Side-chain changes in a minibinder against MsrA

The target was peptide methionine sulfoxide reductase MsrA from Bacteroidota.

Target sequence: MKRLFLFVLLSTLVFSCANSQQSRGKAAAGKSSALSYPEGVAPVSEIDAPLAGLSKAVFAGGCFWCVEGVFERVEGVEEAISGYAGGTSPSPTYKKVASGVTDYAEAVIVYYDADRVSYDALLTAFFSGHDPTQLNRQGPDVGKQYRSGIYYQNEAEKEAAEAFIKKLDESGRFGKPVVTEVKPLGTFYAAEGYHQDYIVHNPNQPYVVGVSMPKIEKFMKAHPELLKDKYRKP

Starting binder sequence: EEYTEEEKQEMLAGFVNNMSNRFAYVTERLAESGNLELLRSMLEDFEEFLEDFIANVGEDDFDLDAFMRRDPLIV

Modelled complex:
């Protein structure tokens, strides 16, 4: 009998390498910069007290592992947290959001030192790490949960985002109009703990190797001036 | 907490669609970059996942949540 190859495709949900051991308390006890992530979804305001005094910015650009990876490499970014934004229903979860049954996007909240990195530099990193011309998708990831979005906290962020998008469109850089939504930030929900730092814990996972790292490397090549020293090529 | 039958069908259709798109995209990228050991490992893991999915999809007790948690390439 000849074996039939299945041509059915899948991206898959991979185990977090954060493993079942709850080490966040140990890390917090030993280091002042370590953030403790709960296992479940929570409003980010419940966990971000150690980051008080930093500026915040919220972006959606497809898979939040990819977007988190971009911002984690930016000098002046102290923390990037994967989560859900741009929706209105209470209690989003990965199950609900990834199924496409909510109005949430996969997003990242970026905590940064505004004396070391500007909001415009964050916009540069954001638009270098994804294709902002894909309506309600990002590459292989289809659905409104994978849309491009900027969720502003004040008028200055709104104006900066809109001006940046206008320049992108006028430059013709993407060959098609930017479809990134610009909306007020509601509640940001930090995603389940196994999503946080996913690429660090799972560097050889097929989606990470095939999708995430190419996007991150494209950003790093385009904007080496934005990188933390440890990510600069000699 | 409980989903209607229509909601379950929409969630399943979305899952299958993203499964198909991600598989084609990731396999192509790994082949193009010469990551052949990882491509082989992924194909083997995906074959095993599909056998389990095929055995369970359409059963009265099918639990899409359980599959989403076991599926290593969904984001």
């Amino acid at each position: 009998m000849k074996r039939l190859f299945l041509f059915v495709l899948l991206s898959t949900l991979v185990f977090s390498c954060a493993n079942s051991q709850q080490s966040r308390g140990k890390a917090a006890a030993g280091k002042s910069s370590a953030l403790s992530y709960p296992e479940g979804v929570a409003p980010v305001s419940e966990i971000d007290a150690p980051l008080a005094g930093l500026s915040k910015a919220v972006f959606a650009g497809g898979c939040f592992w990819c977007v988190e990876g971009v911002f984690e490499r930016v000098e002046g970014v102290e923390e990037a947290i994967s989560g859900y934004a741009g929706g209105t229903s209470p209690s989003p979860t990965y199950k609900k959001v990834a199924s496409g049954v909510t109005d949430y996007a996969e997003a990242v909240i970026v905590y940064y030192d505004a004396d070391r990195v500007s909001y415009d530099a964050l916009l540069t990193a954001f638009f270098s790490g994804h294709d902002p011309t894909q309506l309600n998708r990002q590459g292989p990831d289809v659905g409104k949960q994978y849309r491009s979005g900027i969720y502003y906290q004040n008028e200055a962020e709104k104006e900066a985002a809109e001006a940046f998008i206008k320049k992108l469109d006028e430059s013709g850089r993407f060959g098609k109009p930017v479809v990134t939504e610009v909306k007020p930030l509601g509640t940001f929900y930090a995603a389940e703990g196994y999503h946080q730092d996913y690429i660090v814990h799972n560097p050889n996972q097929p989606y990470v190797v095939g999708v995430s790292m190419p996007k991150i490397e494209k950003f790093m090549k385009a904007h080496p001036e934005l990188l933390k020293d440890k990510y600069r090529k000699p | 907490e409980e989903y209607t039958e229509e909601e379950k069908q929409e969630m399943l259709a979305g899952f299958v669609n993203n499964m198909s798109n991600r598989f084609a995209y990731v396999t192509e990228r790994l082949a193009e970059s010469g990551n052949l050991e990882l491509l082989r490992s992924m194909l083997e893991d995906f074959e095993e996942f599909l056998e389990d999915f095929i055995a369970n999809v359409g059963e009265d007790d099918f639990d899409l949540d359980a599959f989403m948690r076991r599926d290593p390439l969904i984001v």

All structures and outcomes described here were computed rather than measured, and real binding may differ.

Round 1. Binding after M11L/V57A was predicted to be weaker, so the starting design was kept. In binder helix 1, leucine preserved methionine's packing against target S99 and V101 and added a backbone hydrogen bond to S99. Position 57, in helix 2, made no lasting target contact in either form. The binder shifted and its N21 left target P140, but the contacts did not show which change was responsible.

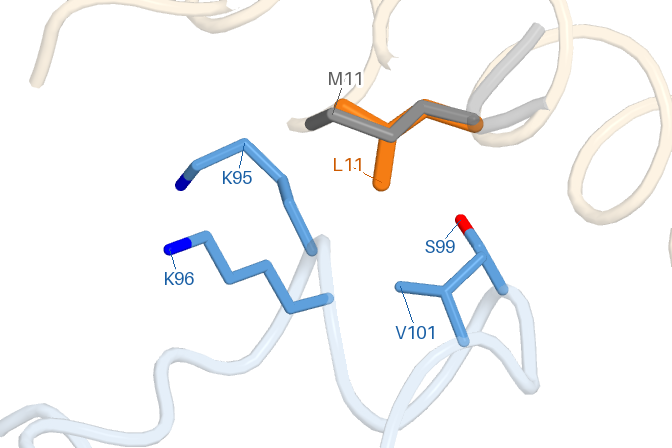
M11L near target K95, K96, S99 and V101, with the old binder laid onto the new pose, the old side chain gray, the new one orange and target residues blue. These views use one predicted model apiece and draw its polar contacts as dashes; the description keeps to bonds found in a majority of the models.

Round 2. What R22I/F23Y/P72N did, basically, was reduce predicted binding, and it was dropped. In helix 1, binder R22 had formed a salt bridge with target D141 and a hydrogen bond to Y146. Isoleucine could make neither and rested against target Y207 instead. F23Y gave up packing on target L9 and L10, and P72N, in helix 3, lost a backbone hydrogen bond to target Q205. Any of these losses could have contributed.

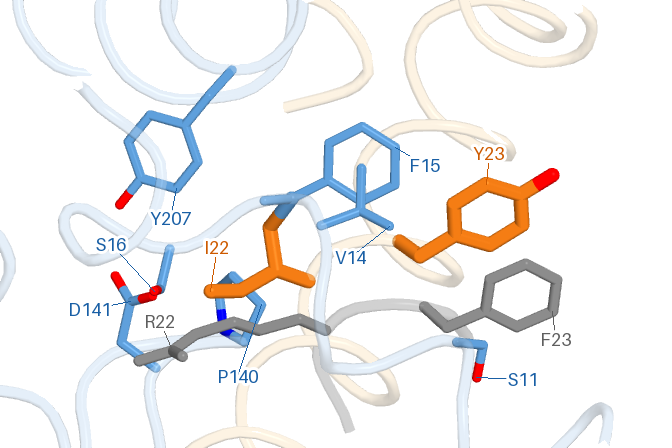
R22I and F23Y with target residues including F15, P140, D141 and Y207.

Round 3. In the Y3E/M11L variant, predicted recognition of the target was about the same, and the starting design stayed. Near the binder's N-terminus, glutamate replaced tyrosine's packing on target K95 with a salt bridge. Binder L11 reached target K95 and K96 as well as S99 and V101. These additions may have been offset elsewhere, since binder N21 again left target P140.

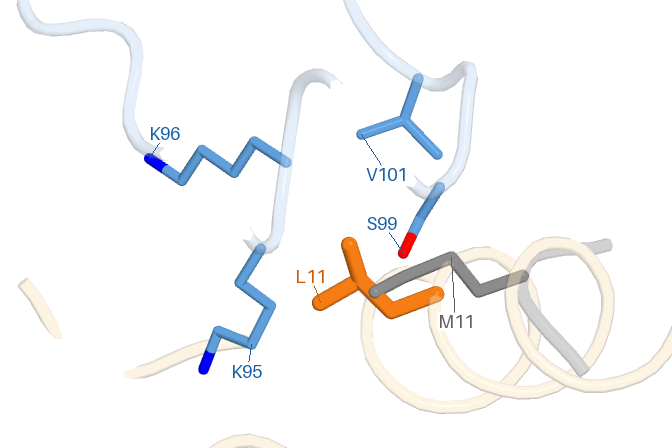
M11L beside target K95, K96, S99 and V101.

Round 4. Predicted affinity with P72N/L73Q improved, and this became the best design so far. In helix 3, asparagine kept proline's backbone hydrogen bond to target Q205 and added packing against target Y94, while binder position 73 only grazed the target before and after. As the pose moved, binder N18 bonded to the backbone of target A98, although binder I74 and V75 lost some packing. P72N had also been part of the losing round 2, so its value seemed to depend on the accompanying changes.

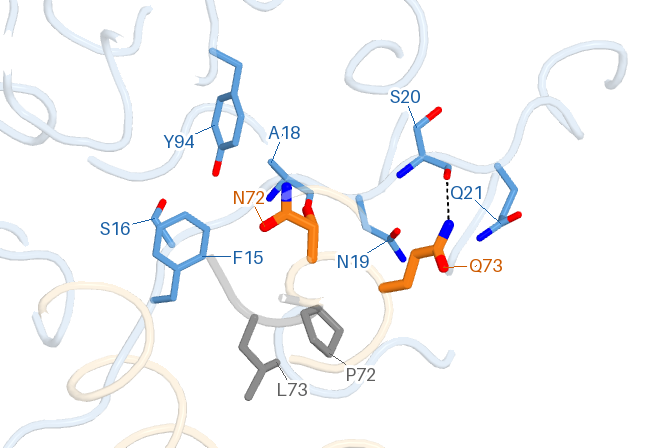
P72N and L73Q with target residues including F15, S16, A18 and Y94.

Round 5. The F53L/N72P variant's modelled grip on the target was looser than before, and it was set aside. Proline at binder position 72 leaned on target Y194 but lost asparagine's contacts with target Y94 and Q205. Position 53, in helix 2, had no persistent target contact. The reversion to proline was the more visible explanation, though a smaller side chain at 53 could have disturbed the binder's own packing.

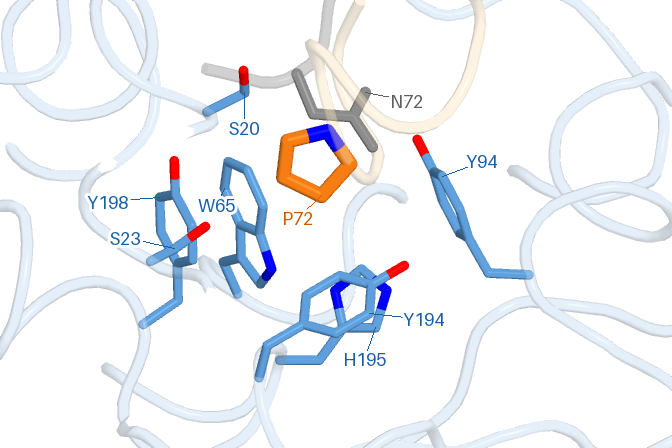
N72P among target W65, Y94, Y194, H195 and Y198.

Round 6. Predicted binding, given R22L/Q73N, dropped sharply, and neither change was kept. Binder R22 had been lying against target Y207, while Q73 only brushed target Q205. The variant could not be placed reliably on the target, so its contacts offered no explanation. Together with round 2, the result suggested that a branched hydrocarbon was a poor substitute for the long, charged arginine, although position 22 was never changed alone.

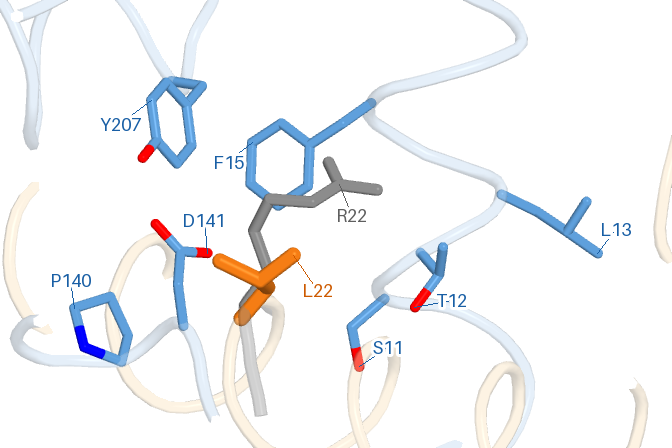
R22L with target residues including F15, P140, D141 and Y207.

Round 7. Binding after L38H/N72A/Q73N was computed to be much weaker, leaving the round 4 design in place. In helix 2, L38 had covered target P206 and V209; the more polar histidine touched N204 and V209 instead. Binder A72 still met target Y94 but lost the backbone bond to Q205, and binder position 73 remained marginal. Binder R22 also left target Y207. Weakening several holds on this one stretch of the target plausibly explained the large decline.

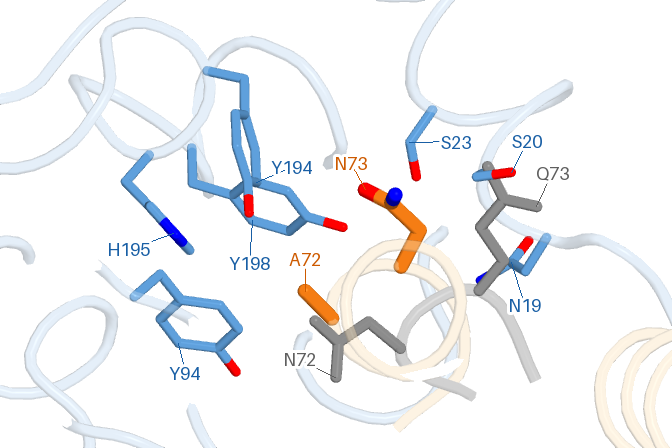
N72A and Q73N with target Y94, Y194, H195 and Y198.

Round 8. What S20A/N72P did was lower expected binding, and it was discarded. S20A, in helix 1, removed a contact with target L13. Binder P72 packed against target Y94 and Y194 but lacked the backbone bond to Q205. As in round 5, binder N18 also lost its bond to target A98. Both reversions thus pointed toward asparagine over proline, though each came with a second change.

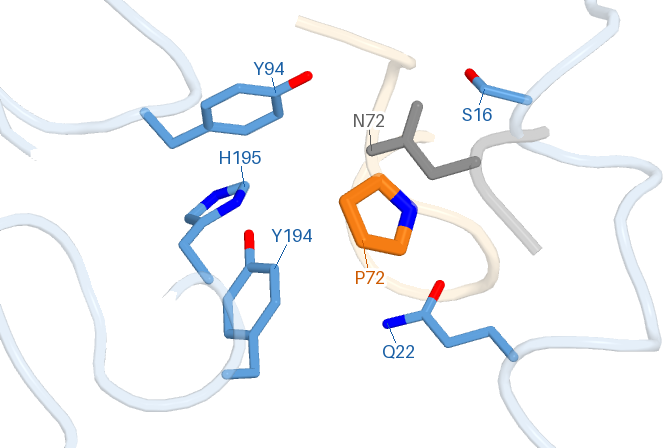
N72P near target Y94, Y194 and H195, with the old binder laid onto the new pose.

Round 9. In the M11L/N35H variant, predicted recognition of the target was better, and both changes were carried forward. In the loop after helix 1, histidine settled against target V209, which asparagine had hardly reached. Binder L11 retained methionine's packing on target K95 and V101 and its backbone bond to S99. Since M11L had brought no gain in its earlier pairings, the broader ring at 35 was a plausible contributor, but its effect was not isolated.

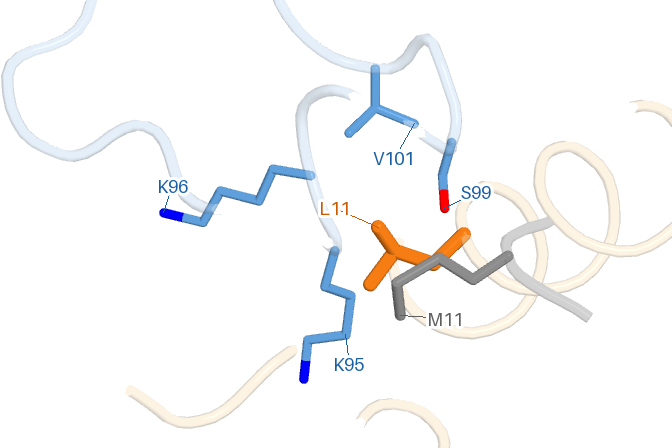
M11L alongside target K95, K96, S99 and V101.

Round 10. Predicted affinity with D65A/N72D declined steeply from the best design so far, which was retained. In that design, binder N72 packed on target W65 and Y94, hydrogen-bonded to Y94 and Y194, and used its backbone to bond to Y198 and Q205. Aspartate lost all of this and merely skimmed target S16. D65A, also in helix 3, removed a salt bridge to target K95, and binder Y3, L11 and L64 came away from that lysine too. Disruption at both sites probably accounted for the size of the loss.

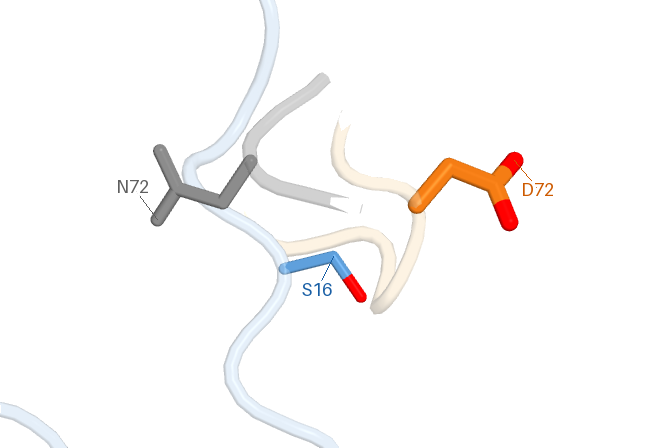
N72D and target S16, with the old binder laid onto the new pose.

Round 11. The E10A/R29M/N72D variant's computed grip was looser than before, and it was not adopted. The helix 1 changes altered little locally: position 10 stayed at the fringe of target S99 and V101, and methionine lay on target G210 as arginine had. Binder D72, however, held no stable target contact, and binder Y3 and L11 lost their packing on target K95. Those losses seemed the likelier cause.

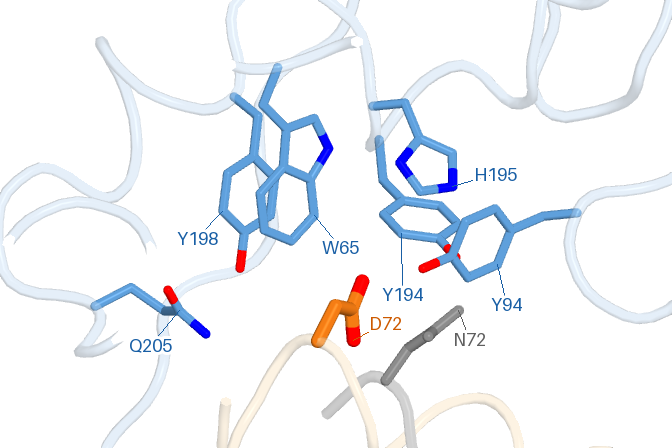
N72D with target W65, Y94, Y194, Y198 and Q205.

Round 12. Modelled binding, given M19A/N72D, fell a long way, so the round 9 design stood. This time binder D72 kept most of asparagine's contacts, apart from those with target Y194, while binder Y3 left target K96 and binder L64 left target K95. Position 19, in helix 1, had no sustained target contact before or after. The contacts did not readily explain so large a fall; trimming the methionine may have loosened the binder's fold.

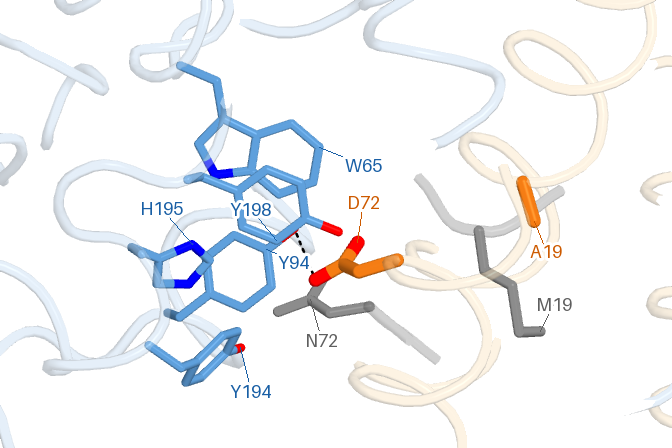
N72D and M19A with target W65, Y94, Y194, H195 and Y198.

Round 13. Binding after E32K/N72D was predicted to be far weaker, and the pair was rejected. E32K reversed a charge in helix 1 without engaging the target. Binder D72 stayed among the target's aromatic residues but lost Y94, and binder Y3, L11 and L64 lost packing on target K95 or K96. Binder R22 regained its salt bridge to target D141, as in rounds 10 to 12, which evidently was not enough to compensate.

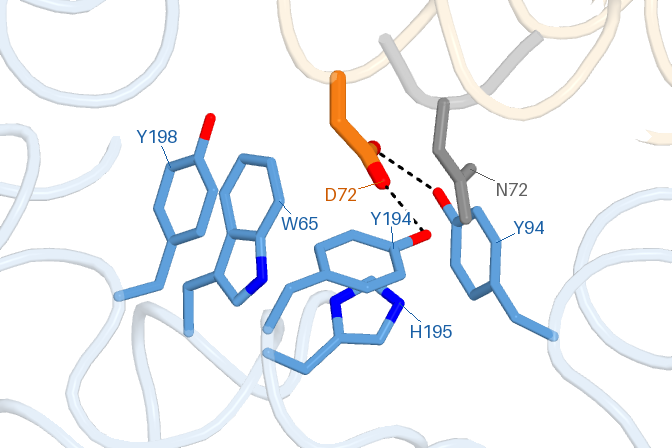
N72D among target W65, Y94, Y194, H195 and Y198.

Round 14. What E28R/L38S did, basically, was cut predicted binding severely, and it went no further. Position 28, in helix 1, had no regular target contact with either charge. The small, polar serine at 38 lost leucine's packing on target P206 and V209, and binder L30 slipped off P206 as well. Read alongside round 7, this suggested that the nonpolar patch needed a sizeable hydrophobic partner.

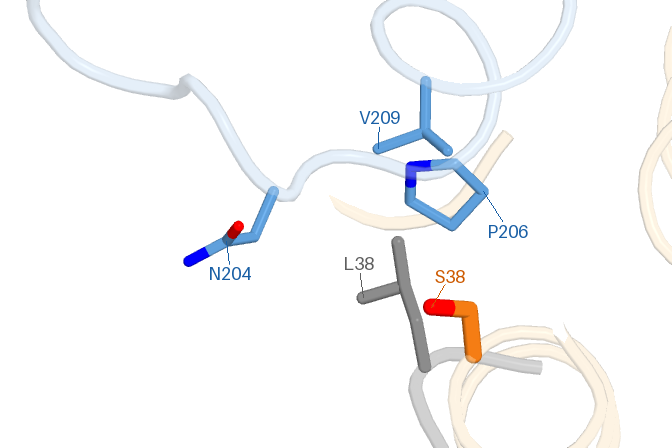
L38S with target N204, P206 and V209.

Round 15. In the N18Q/H35N variant, modelled recognition was intact but no better, so the best design so far was unchanged. In helix 1, the longer glutamine hydrogen-bonded to target Y94 and Y146, whereas N18 had made only glancing contacts in that design. Returning binder position 35 to asparagine gave up most of the contact with target V209. A gain and a loss may have cancelled, or both may have been small.

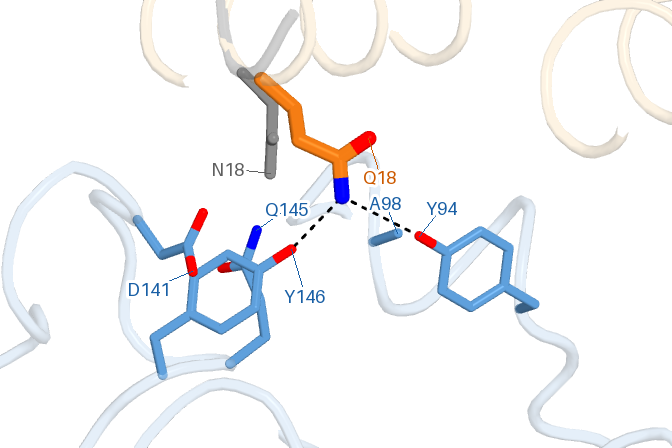
N18Q near target Y94, A98, D141, Q145 and Y146.

Round 16. Expected affinity with Y25K/H35Q declined from the best design so far, and both changes were dropped. In helix 1, Y25 had spanned target P140 and V211, but lysine kept only P140. Binder Q35 still rested on target V209, while binder L30 lost target P206. Exchanging a broad ring for a flexible, charged chain beside nonpolar residues was a reasonable, though unproven, explanation.

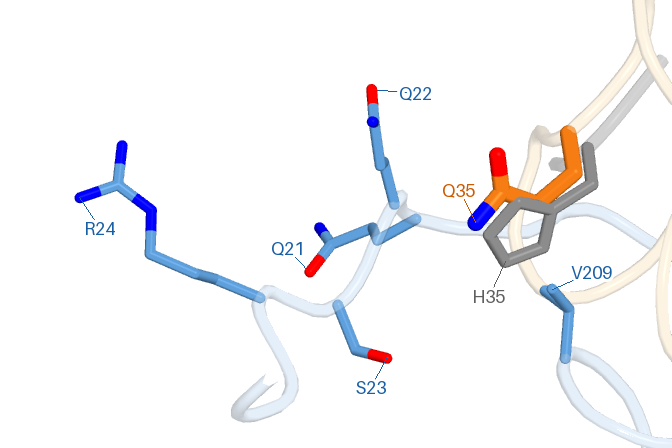
H35Q with target Q21, Q22, S23, R24 and V209.

Round 17. The Y3E/L50K/N72D variant's predicted grip was tighter than before, and all three changes were kept. Binder E3 traded tyrosine's packing for a salt bridge to target K95, and L50K, in helix 2, gave up only a faint contact with target L10. Binder D72 preserved asparagine's whole network and added packing on target Y194. Binder L11 gained target K96, and the backbone of binder V75 bonded to target Q205 and Y207. Because N72D had accompanied losses in rounds 10 to 13 and Y3E a level result in round 3, the gain could be credited only to the combination.

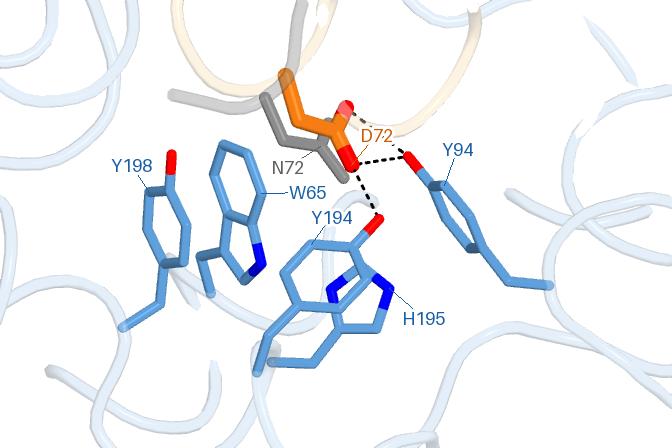
N72D beside target W65, Y94, Y194, H195 and Y198.

The best design overall came from round 17. It carried Y3E/M11L/N35H/L50K/P72D/L73Q relative to the start and was predicted to bind far better than the starting design, with a confidently modelled interface.

Final binder sequence: EEETEEEKQELLAGFVNNMSNRFAYVTERLAESGHLELLRSMLEDFEEFKEDFIANVGEDDFDLDAFMRRDDQIV

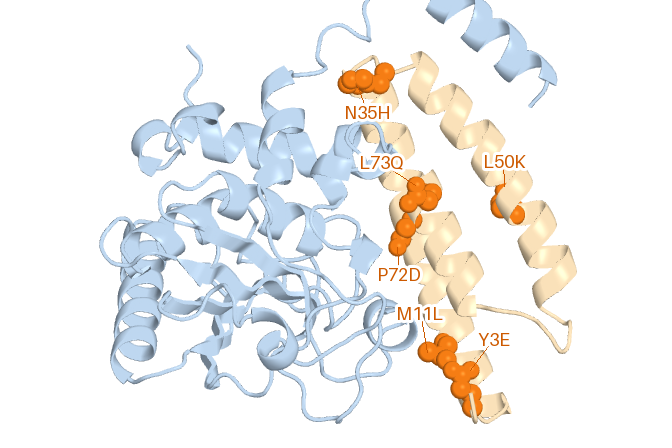
The whole final complex, with the target pale blue, the binder pale orange and side chains that differ from the start shown as orange spheres.

The predictions favored a binder that held three parts of the target together, although no change was tested alone. At target K95 and its neighbors, they favored acidic side chains at binder positions 3 and 65, with nonpolar packing from L11, L64 and M68. Along target P206 to V211, they favored hydrophobic cover from binder V26, L30, L38 and M42, flanked by the rings of Y25 and H35 and the long arginine at 22. Among target W65, Y94, Y194 and Y198, they favored a short hydrogen-bonding side chain at binder position 72, with its backbone bonded to target Y198 and Q205. Asparagine served there, while aspartate was part of a gain only when that full network and the hold on target K95 both survived.

The predictions went against variants with polar replacements for binder L38, branched hydrocarbons at 22, lysine at 25, alanine at 65, or proline or alanine in place of N72. Variants that shrank binder M19, F53 or V57 also fared worse, possibly because those residues supported the fold. An added contact, such as the salt bridge to target D141, did not make up for a loosened hold at the main sites.